Nanobody design against a Bacillota leucine-rich repeat domain-containing protein

Target sequence: MEETKREVLDVKDGNISKLNVSRGEDLAELYAQNNMLQELDLSANKKLKILECSGNPLRFIKAAAPGSDGMTLISLEAGRGGYVSLKLAPGVQQYNAEPDEGFEFDGWYDELGDRLCKDPVWNDTCGAGRTIVAWFRSK

Starting nanobody, numbered sequentially along the chain: EVQLVESGGGQVETGGSLRLSCQASGSTFSLYFMAWFRQRPGKEREFVATISSSGLSITYGSSVKGRFTISRDNAKSTVYLQMNSLKPEDTAVYYCYAFEYLQKSWGQGTQVTVSS

Predicted structure:
């Protein structure tokens, strides 16, 4: 089966450090939980409707917003002291921030340094087309 | 704290190009998000472009998208703004901006003038 025609990819619990699905044009569901991913670029996966990527040390995630036909991107970055994950499902666009030992979550910020949300679990409906950054502070 | 010095401004005709540079001094340039803002005559300072510390996330203001390109060179502690297809409306003082969490710094600005 060619990778470009796969609709579902389940690689959870796999100790994977790199995942390249940029040729997965038909990918609709990605289960990548509990790996060692530091980055996840899903900007080419325009049909993606379901994403699970918790349990990874992710510092960068980019994905097409569901229902945007790839026209609007979600970009999450983690500042020093923690990690991020993105959950996509029908009606769900959820940002999750997980602090490292010795850190606590401060907030979600835009790319200019203004705070957007203080909840480490944020169900966003308007964040497309911008970079959203989780910032953490030392305890 | 980071200090920022812009350069590369000047006068250019409509349709021309300029490349702005912003040199950062300080030990932690690679941790900073970098941005360009501009202040047009009689207007408030407005967003032009930003690039994340990783270089992986880039955003442009709608009026410059497709004409301007932001980039960074962490080894030289420098951020660039390549400005193509310049218009008289792009006449402004261009400011470099850097932030890392609560640390925010502005440069003093460089003038760009686009003549008809």
């Amino acid at each position: 089966m060619e990778e470009t025609k796969r609709e579902v990819l389940d690689v959870k619990d796999g100790n994977i450090s790199k995942l390249n699905v940029s040729r997965g044009e038909d990918l609709a569901e990605l289960y990548a939980q509990n790996n060692m991913l530091q980055e996840l670029d899903l900007s080419a996966n325009k049909k993606l409707k379901i994403l699970e990527c918790s349990g990874n040390p992710l510092r960068f995630i980019k994905a097409a917003a569901p229902g945007s036909d790839g026209m609007t991107l979600i970009s999450l970055e983690a500042g020093r002291g923690g990690y991020v994950s993105l959950k996509l499902a029908p009606g769900v666009q959820q940002y999750n921030a997980e602090p490292d030992e010795g850190f606590e979550f401060d907030g979600w910020y835009d790319e200019l340094g203004d705070r957007l949300c203080k909840d480490p679990v944020w169900n966003d409906t308007c964040g497309a087309g911008r970079t959203i950054v989780a910032w953490f502070r030392s305890k | 704290e980071v200090q920022l010095v812009e350069s590369g401004g000047g006068q250019v005709e409509t349709g021309g190009s300029l490349r702005l540079s912003c040199q950062a001094s300080g030990s932690t340039f690679s941790l900073y998000f970098m941005a360009w803002f501009r202040q047009r005559p009689g207007k408030e300072r407005e967003f032009v472009a930003t690039i994340s510390s990783s270089g992986l996330s880039i955003t442009y203001g709608s009026s410059v998208k497709g004409r301007f390109t932001i980039s960074r060179d962490n080894a030289k502690s420098t951020v660039y703004l390549q400005m193509n297809s310049l218009k008289p409306e792009d006449t402004a003082v261009y400011y470099c901006y850097a932030f890392e969490y609560l640390q925010k710094s502005w440069g003093q600005g460089t003038q760009v003038t686009v003549s008809s």

Every structure and binding outcome described here is a computational prediction, not a measurement.

With L56Y and Y101E, the starting nanobody's predicted affinity decreases sharply. No reliable complex emerges. Originally, Leu56 in CDR2 rests on target Phe60, while Tyr101 in CDR3 hydrogen-bonds to target Asp106 and lies against Trp135 and Arg137. Glutamate would replace that ring with a negative charge near Asp106, a plausible cost.

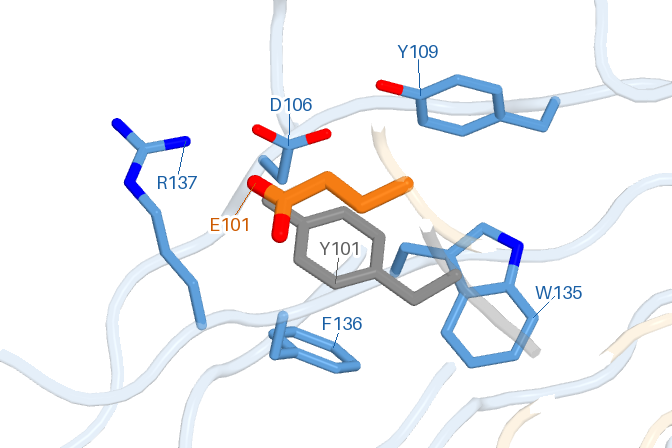
Y101E near target Asp106, Trp135 and Arg137, with the old side chain gray, the new one orange and target residues blue. Dashes in these pictures mark polar contacts in a single prediction; only those that persist from model to model count as bonds in the text.

L31G, S54R, S57W and Y97E together rank far worse than the start. The model cannot place this design with confidence. It replaces two CDR2 serines that hydrogen-bond to target Glu77 with bulky residues, and puts a charge where the binder's Tyr97 covers target Leu112. Either could be disruptive.

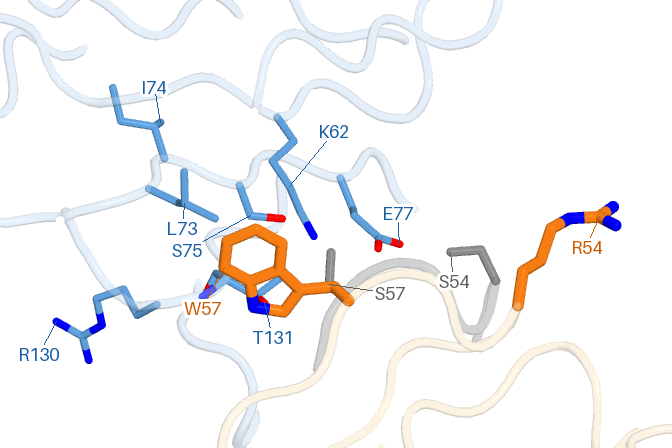
S57W and S54R overlaid on the earlier pose, near target Ser75, Glu77 and Thr131.

The combination of F33Y, L56M, S57M and Y97F is strongly disfavored by the calculation. Its binding mode is unresolved. Methionine cannot reproduce the hydrogen bonds from the Ser57 hydroxyl to target Ser75 and Glu77, and phenylalanine lacks the hydroxyl that links Tyr97 to the backbone of target Leu112.

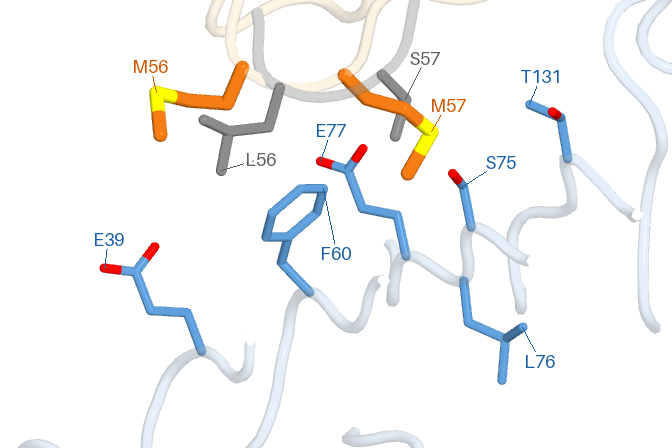
S57M and L56M near target Phe60, Ser75 and Glu77.

L56S with F99Y leaves computed binding about level, so the start remains the running best. In CDR3, Tyr99 keeps phenylalanine's packing on target Glu111, Leu112, Gly113 and Trp135, and adds hydrogen bonds to Trp135 and the Asp110 backbone. Ser56 still touches target Phe60, but the binder's Ser54 and Ser57 lose their bonds to target Glu77 and Ser75, respectively. Gains and losses may cancel.

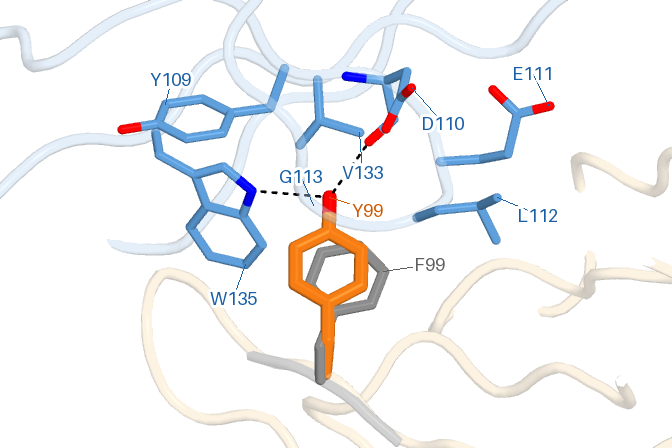
F99Y among target Asp110, Glu111, Leu112, Gly113 and Trp135.

A design carrying S52R, L56I, S57E and Y101R underperforms heavily in silico. No dependable pose is found. The binder's Ser52 and Ser57 both hydrogen-bond to target Glu77, where arginine may be too long and glutamate would meet a like charge. Arg101 could similarly be repelled by target Arg137.

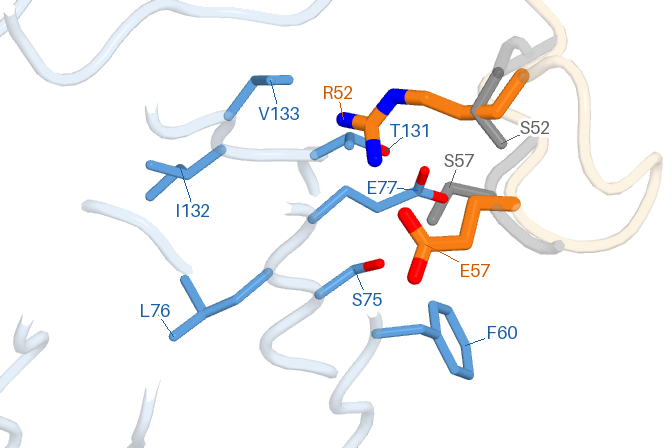
S57E and S52R overlaid on the earlier pose, near target Ser75, Glu77 and Thr131.

Pairing T28D with F99Y increases predicted affinity, and this design becomes the running best. Tyr99 again bonds to target Trp135 and the Asp110 backbone, its hydroxyl adding polar contacts while the ring stays packed. Position 28 in CDR1 has no stable contact before or after. Tyrosine is thus the more visible explanation, though it is not tested alone.

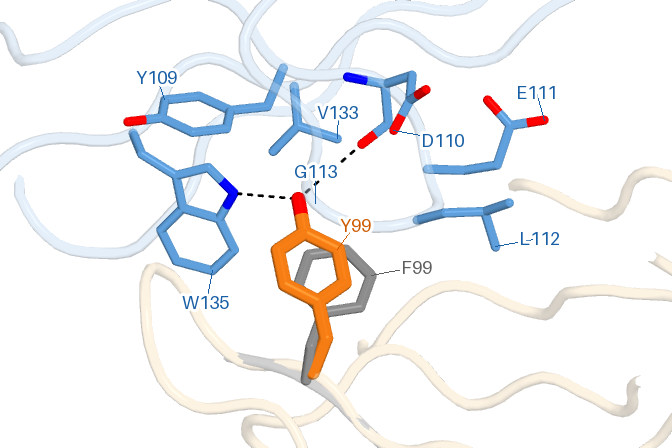
F99Y beside target Asp110, Leu112 and Trp135.

Computed binding goes down steeply when S52R and Y101T are added. The complex is too uncertain to read. Threonine is probably too short to span target Asp106, Trp135 and Arg137 as Tyr101 does, and Arg52 may again crowd target Glu77 despite its complementary charge.

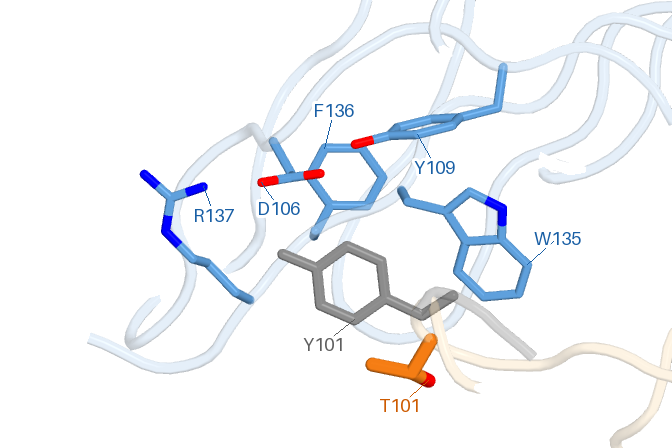
Y101T near target Asp106, Trp135 and Arg137.

T50N and S54H, both in CDR2, rank far worse than the running best. Asn50 touches target Glu111 as threonine did, while His54 gives up the hydrogen bond to target Glu77 and leans on Phe60. The binder's Ser57 also loses its backbone bond to Glu77, and Tyr97 its packing on target Leu112, suggesting that the disturbance spreads.

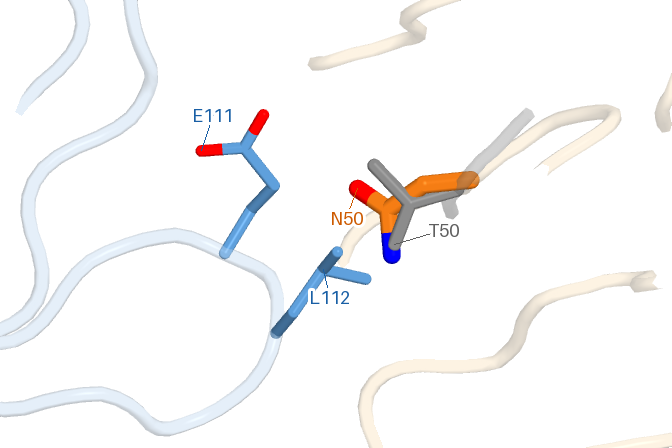
T50N beside target Glu111 and Leu112.

The calculation strongly disfavors L31W, S54L, S57N and Y101D. Trp31 gains packing on target Arg59, Gly79 and Arg80, Leu54 lies against Arg59 and Glu77, and Asn57 preserves bonds to Ser75 and Glu77. However, Asp101 sits close to the like-charged target Asp106, and the binder's Tyr99 loses its bond to Trp135. Repulsion may outweigh the added packing.

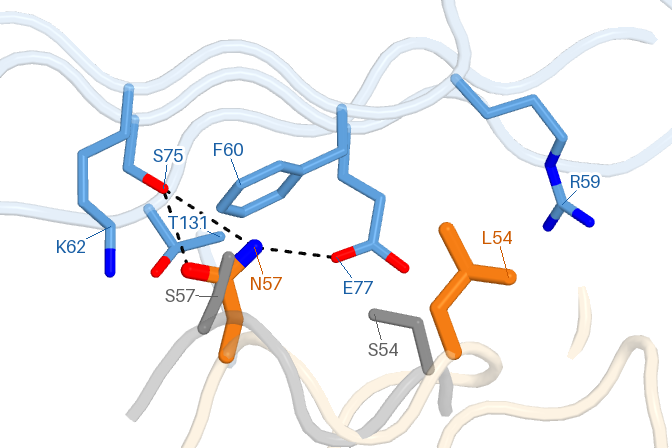
S57N and S54L near target Arg59, Phe60, Ser75 and Glu77.

Predicted affinity decreases greatly with F33E, T50A, L56Q and S57R. The design has no trustworthy pose. In CDR1, Phe33 covers target Val133 and Trp135, a hydrophobic patch that should suit glutamate poorly. The other mutations alter the contacts with target Glu111, Phe60 and Glu77, so no single cause can be assigned.

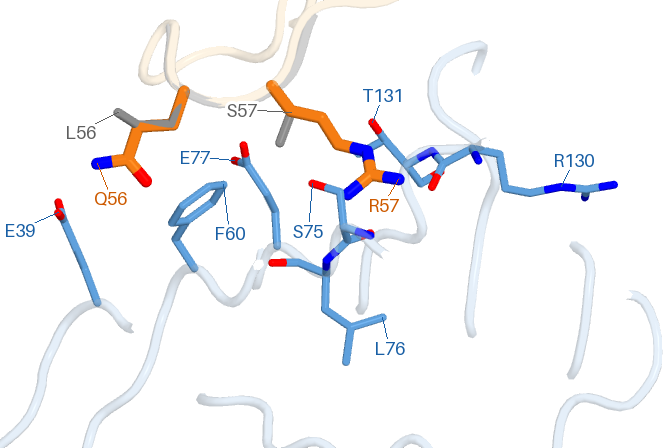
S57R and L56Q overlaid on the earlier pose, near target Phe60, Ser75 and Glu77.

L31S with Q103N outperforms the running best in silico and replaces it. Leu31 only grazes target Arg80, Ser31 grazes Arg80 and Trp135, and position 103 has no lasting contact in either form. Elsewhere, the binder's Phe33 gains packing on target Glu111, while Lys104 loses a salt bridge to target Asp114. These contacts do not clearly explain the gain.

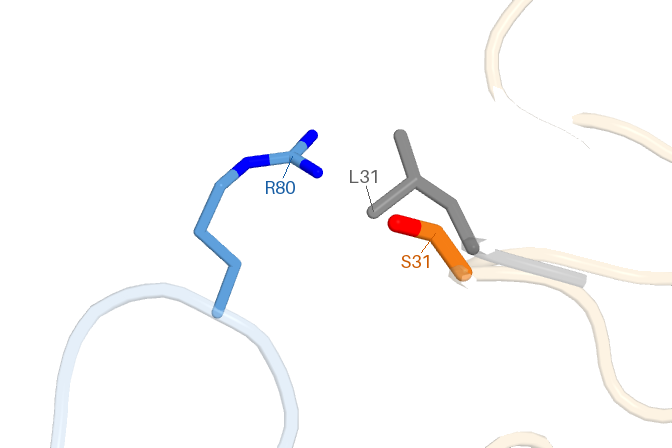
L31S near target Arg80.

On adding F33W, S53G, L56W and I58K, computed binding goes up, and all four mutations are carried forward. Where Leu56 packed only on target Phe60, Trp56 spreads across Glu39, Leu40, Asp41, Phe60, Ile61, Lys62 and Glu77, and hydrogen-bonds to Ile61 and Lys62. Its broad ring appears well suited to these strands.

Trp33 retains target Glu111 and Val133 and exchanges Trp135 for Glu77 and Thr131, while Gly53 and Lys58 make no persistent contact. The binder's Thr59 gains a bond to target Glu111, and Ser54 trades its Glu77 bond for packing on Phe60, so that bond seems dispensable. Trp56 is the likeliest contributor, but its effect is not isolated.

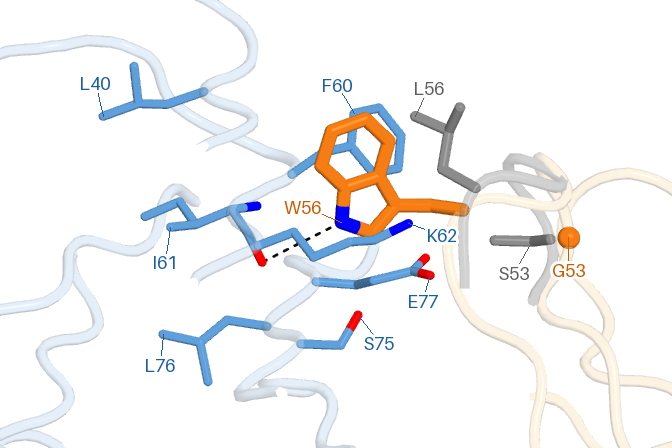
L56W and S53G near target Leu40, Phe60, Ile61, Lys62 and Glu77.

S31L, S57A, E100L and Y101H underperform the new running best by a wide margin. Leu31 remains peripheral, but Ala57 loses the hydrogen bonds to target Ser75 and Glu77, and Leu100 cannot keep glutamate's salt bridge to target Arg80. His101 still bonds to target Asp106 but no longer reaches Arg137. The lost polar contacts probably matter.

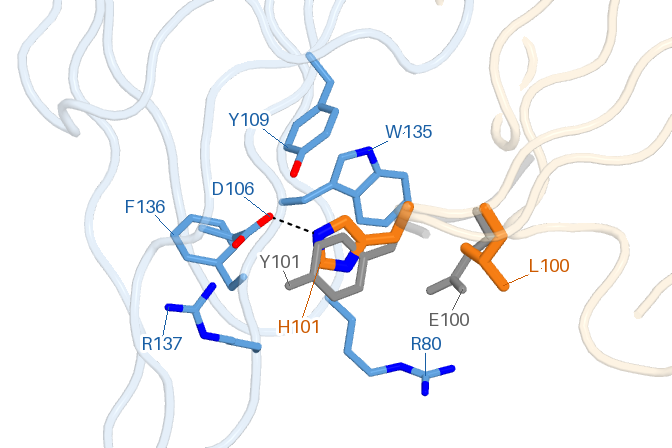
Y101H and E100L near target Arg80, Asp106, Trp135 and Arg137.

The design with D28Y, T50F, S52P and L102F ranks much worse. It cannot be positioned reliably. In the running best, Asp28 now forms a salt bridge with target Arg80 and Ser52 bonds to target Glu77, and neither replacement can do the same. Phe50 may also be too large beside target Glu111.

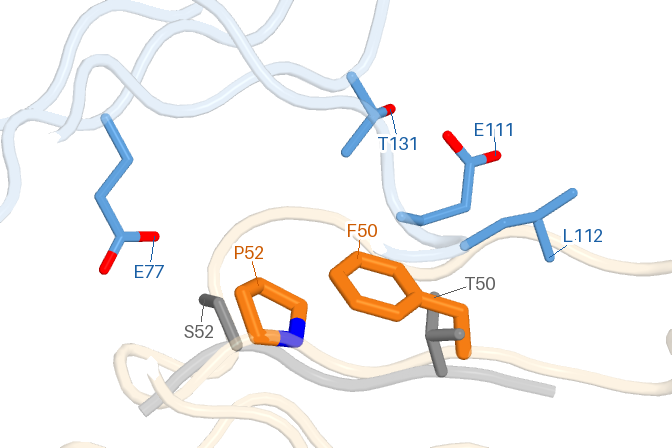
T50F and S52P near target Glu77, Glu111 and Leu112.

D28T, S31D, W56L and Y99F bring a large decrease in predicted affinity. Asp31 takes over the salt bridge to target Arg80 from position 28. Leu56, however, touches only target Phe60, and Phe99 lacks the bonds to target Asp110 and Trp135. This supports a role for Trp56 and Tyr99 without separating them.

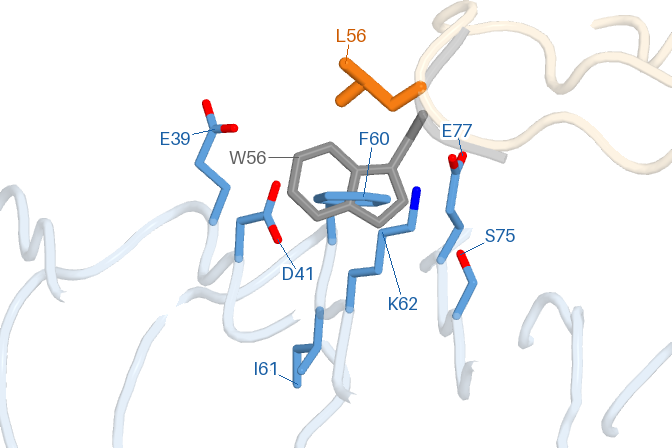
W56L near target Glu39, Phe60, Ile61 and Lys62.

S31T, S54H, Y99Q and K104E are heavily disfavored by the calculation. No convincing complex forms. Gln99 removes the ring lying between target Leu112 and Trp135. Glu104 replaces a lysine that bonds to the target Gly113 backbone, and would bring negative charge near Asp114.

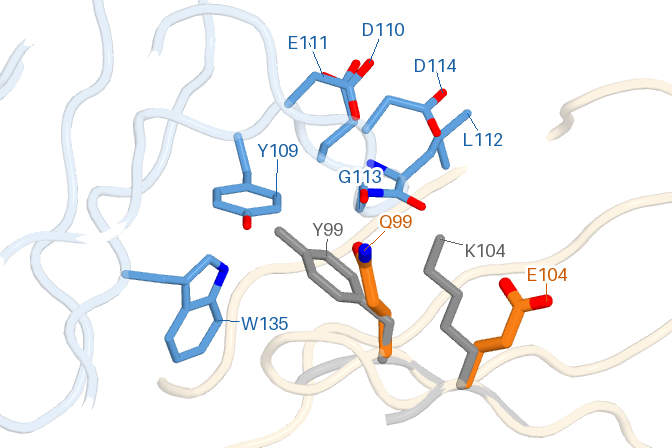
Y99Q and K104E overlaid on the earlier pose, near target Leu112, Gly113, Asp114 and Trp135.

With S52N and S54M, computed binding goes down markedly. Asn52 keeps the hydrogen bond to target Glu77, but Met54 loses serine's contact with Phe60. The binder's Trp33 also leaves target Val133, and Trp56 leaves Leu40 and Asp41. Larger residues in this loop may unseat the tryptophans even when a hydrogen bond survives.

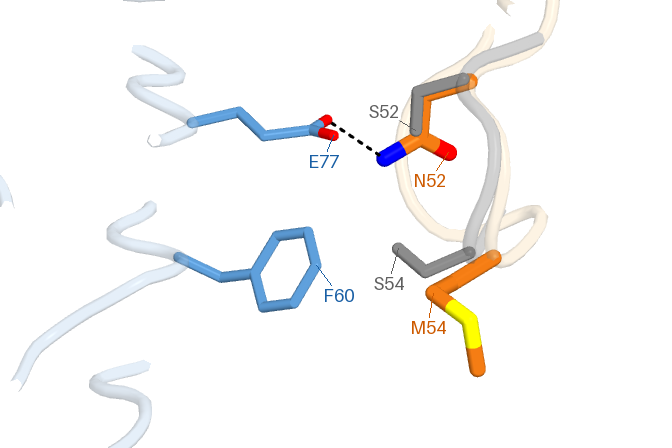
S52N and S54M near target Phe60 and Glu77.

D28E plus Y101P ranks far worse. Despite its unchanged charge, Glu28 does not hold the salt bridge to target Arg80. Pro101 still touches target Tyr109 and Trp135 but loses Asp106 and Arg137, and the binder's framework Phe37 slips off target Leu112. Proline's rigid backbone may additionally distort CDR3.

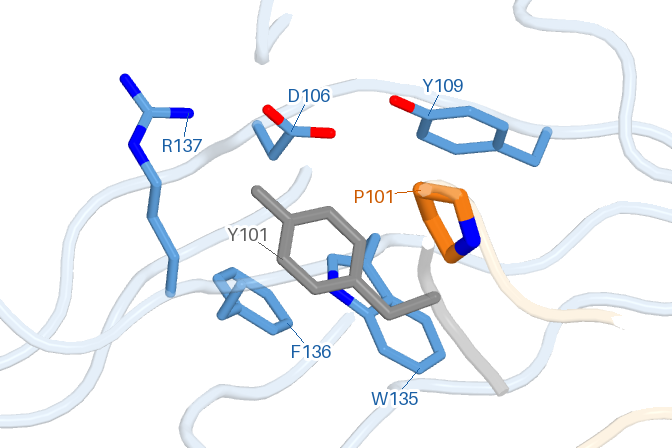
Y101P near target Asp106, Tyr109, Trp135 and Arg137.

The best design overall carries T28D, L31S, F33W, S53G, L56W, I58K, F99Y and Q103N. It ranks far better than the start and has a confidently predicted interface.

Its sequence: EVQLVESGGGQVETGGSLRLSCQASGSDFSSYWMAWFRQRPGKEREFVATISGSGWSKTYGSSVKGRFTISRDNAKSTVYLQMNSLKPEDTAVYYCYAYEYLNKSWGQGTQVTVSS

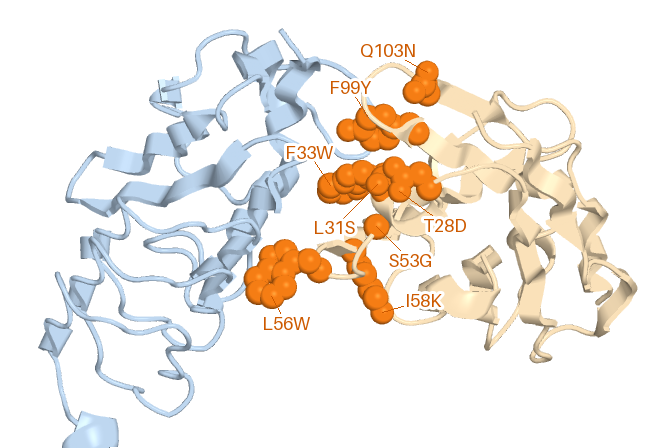
The final complex, with the target pale blue, the binder pale orange and side chains that differ from the start as orange spheres.

For this target, the predictions favor large aromatic side chains supported by small hydrogen-bonding ones. The binder's Trp56 covers the strands around target Phe60, and Trp33 covers Thr131 and Val133. Framework Phe37 and Phe47 join Tyr97 and Tyr99 around target Leu112. Tyrosine suits positions 99 and 101, where the rings pack on target Trp135 and the hydroxyls reach the Asp110 backbone and Asp106, respectively.

Around target Glu77, the predictions favor keeping the binder's Ser52, Ser54 and Ser57 small, with Thr50 and Thr59 against target Glu111. At the edges, Asp28 and Glu100 pair with target Arg80, and Lys104 meets the Gly113 backbone. Changes to avoid are bulk at those serines, loss of the aromatic rings, and negative charge facing target Glu77, Asp106 or Asp114. Because every design combines mutations, these preferences for individual positions remain inferences.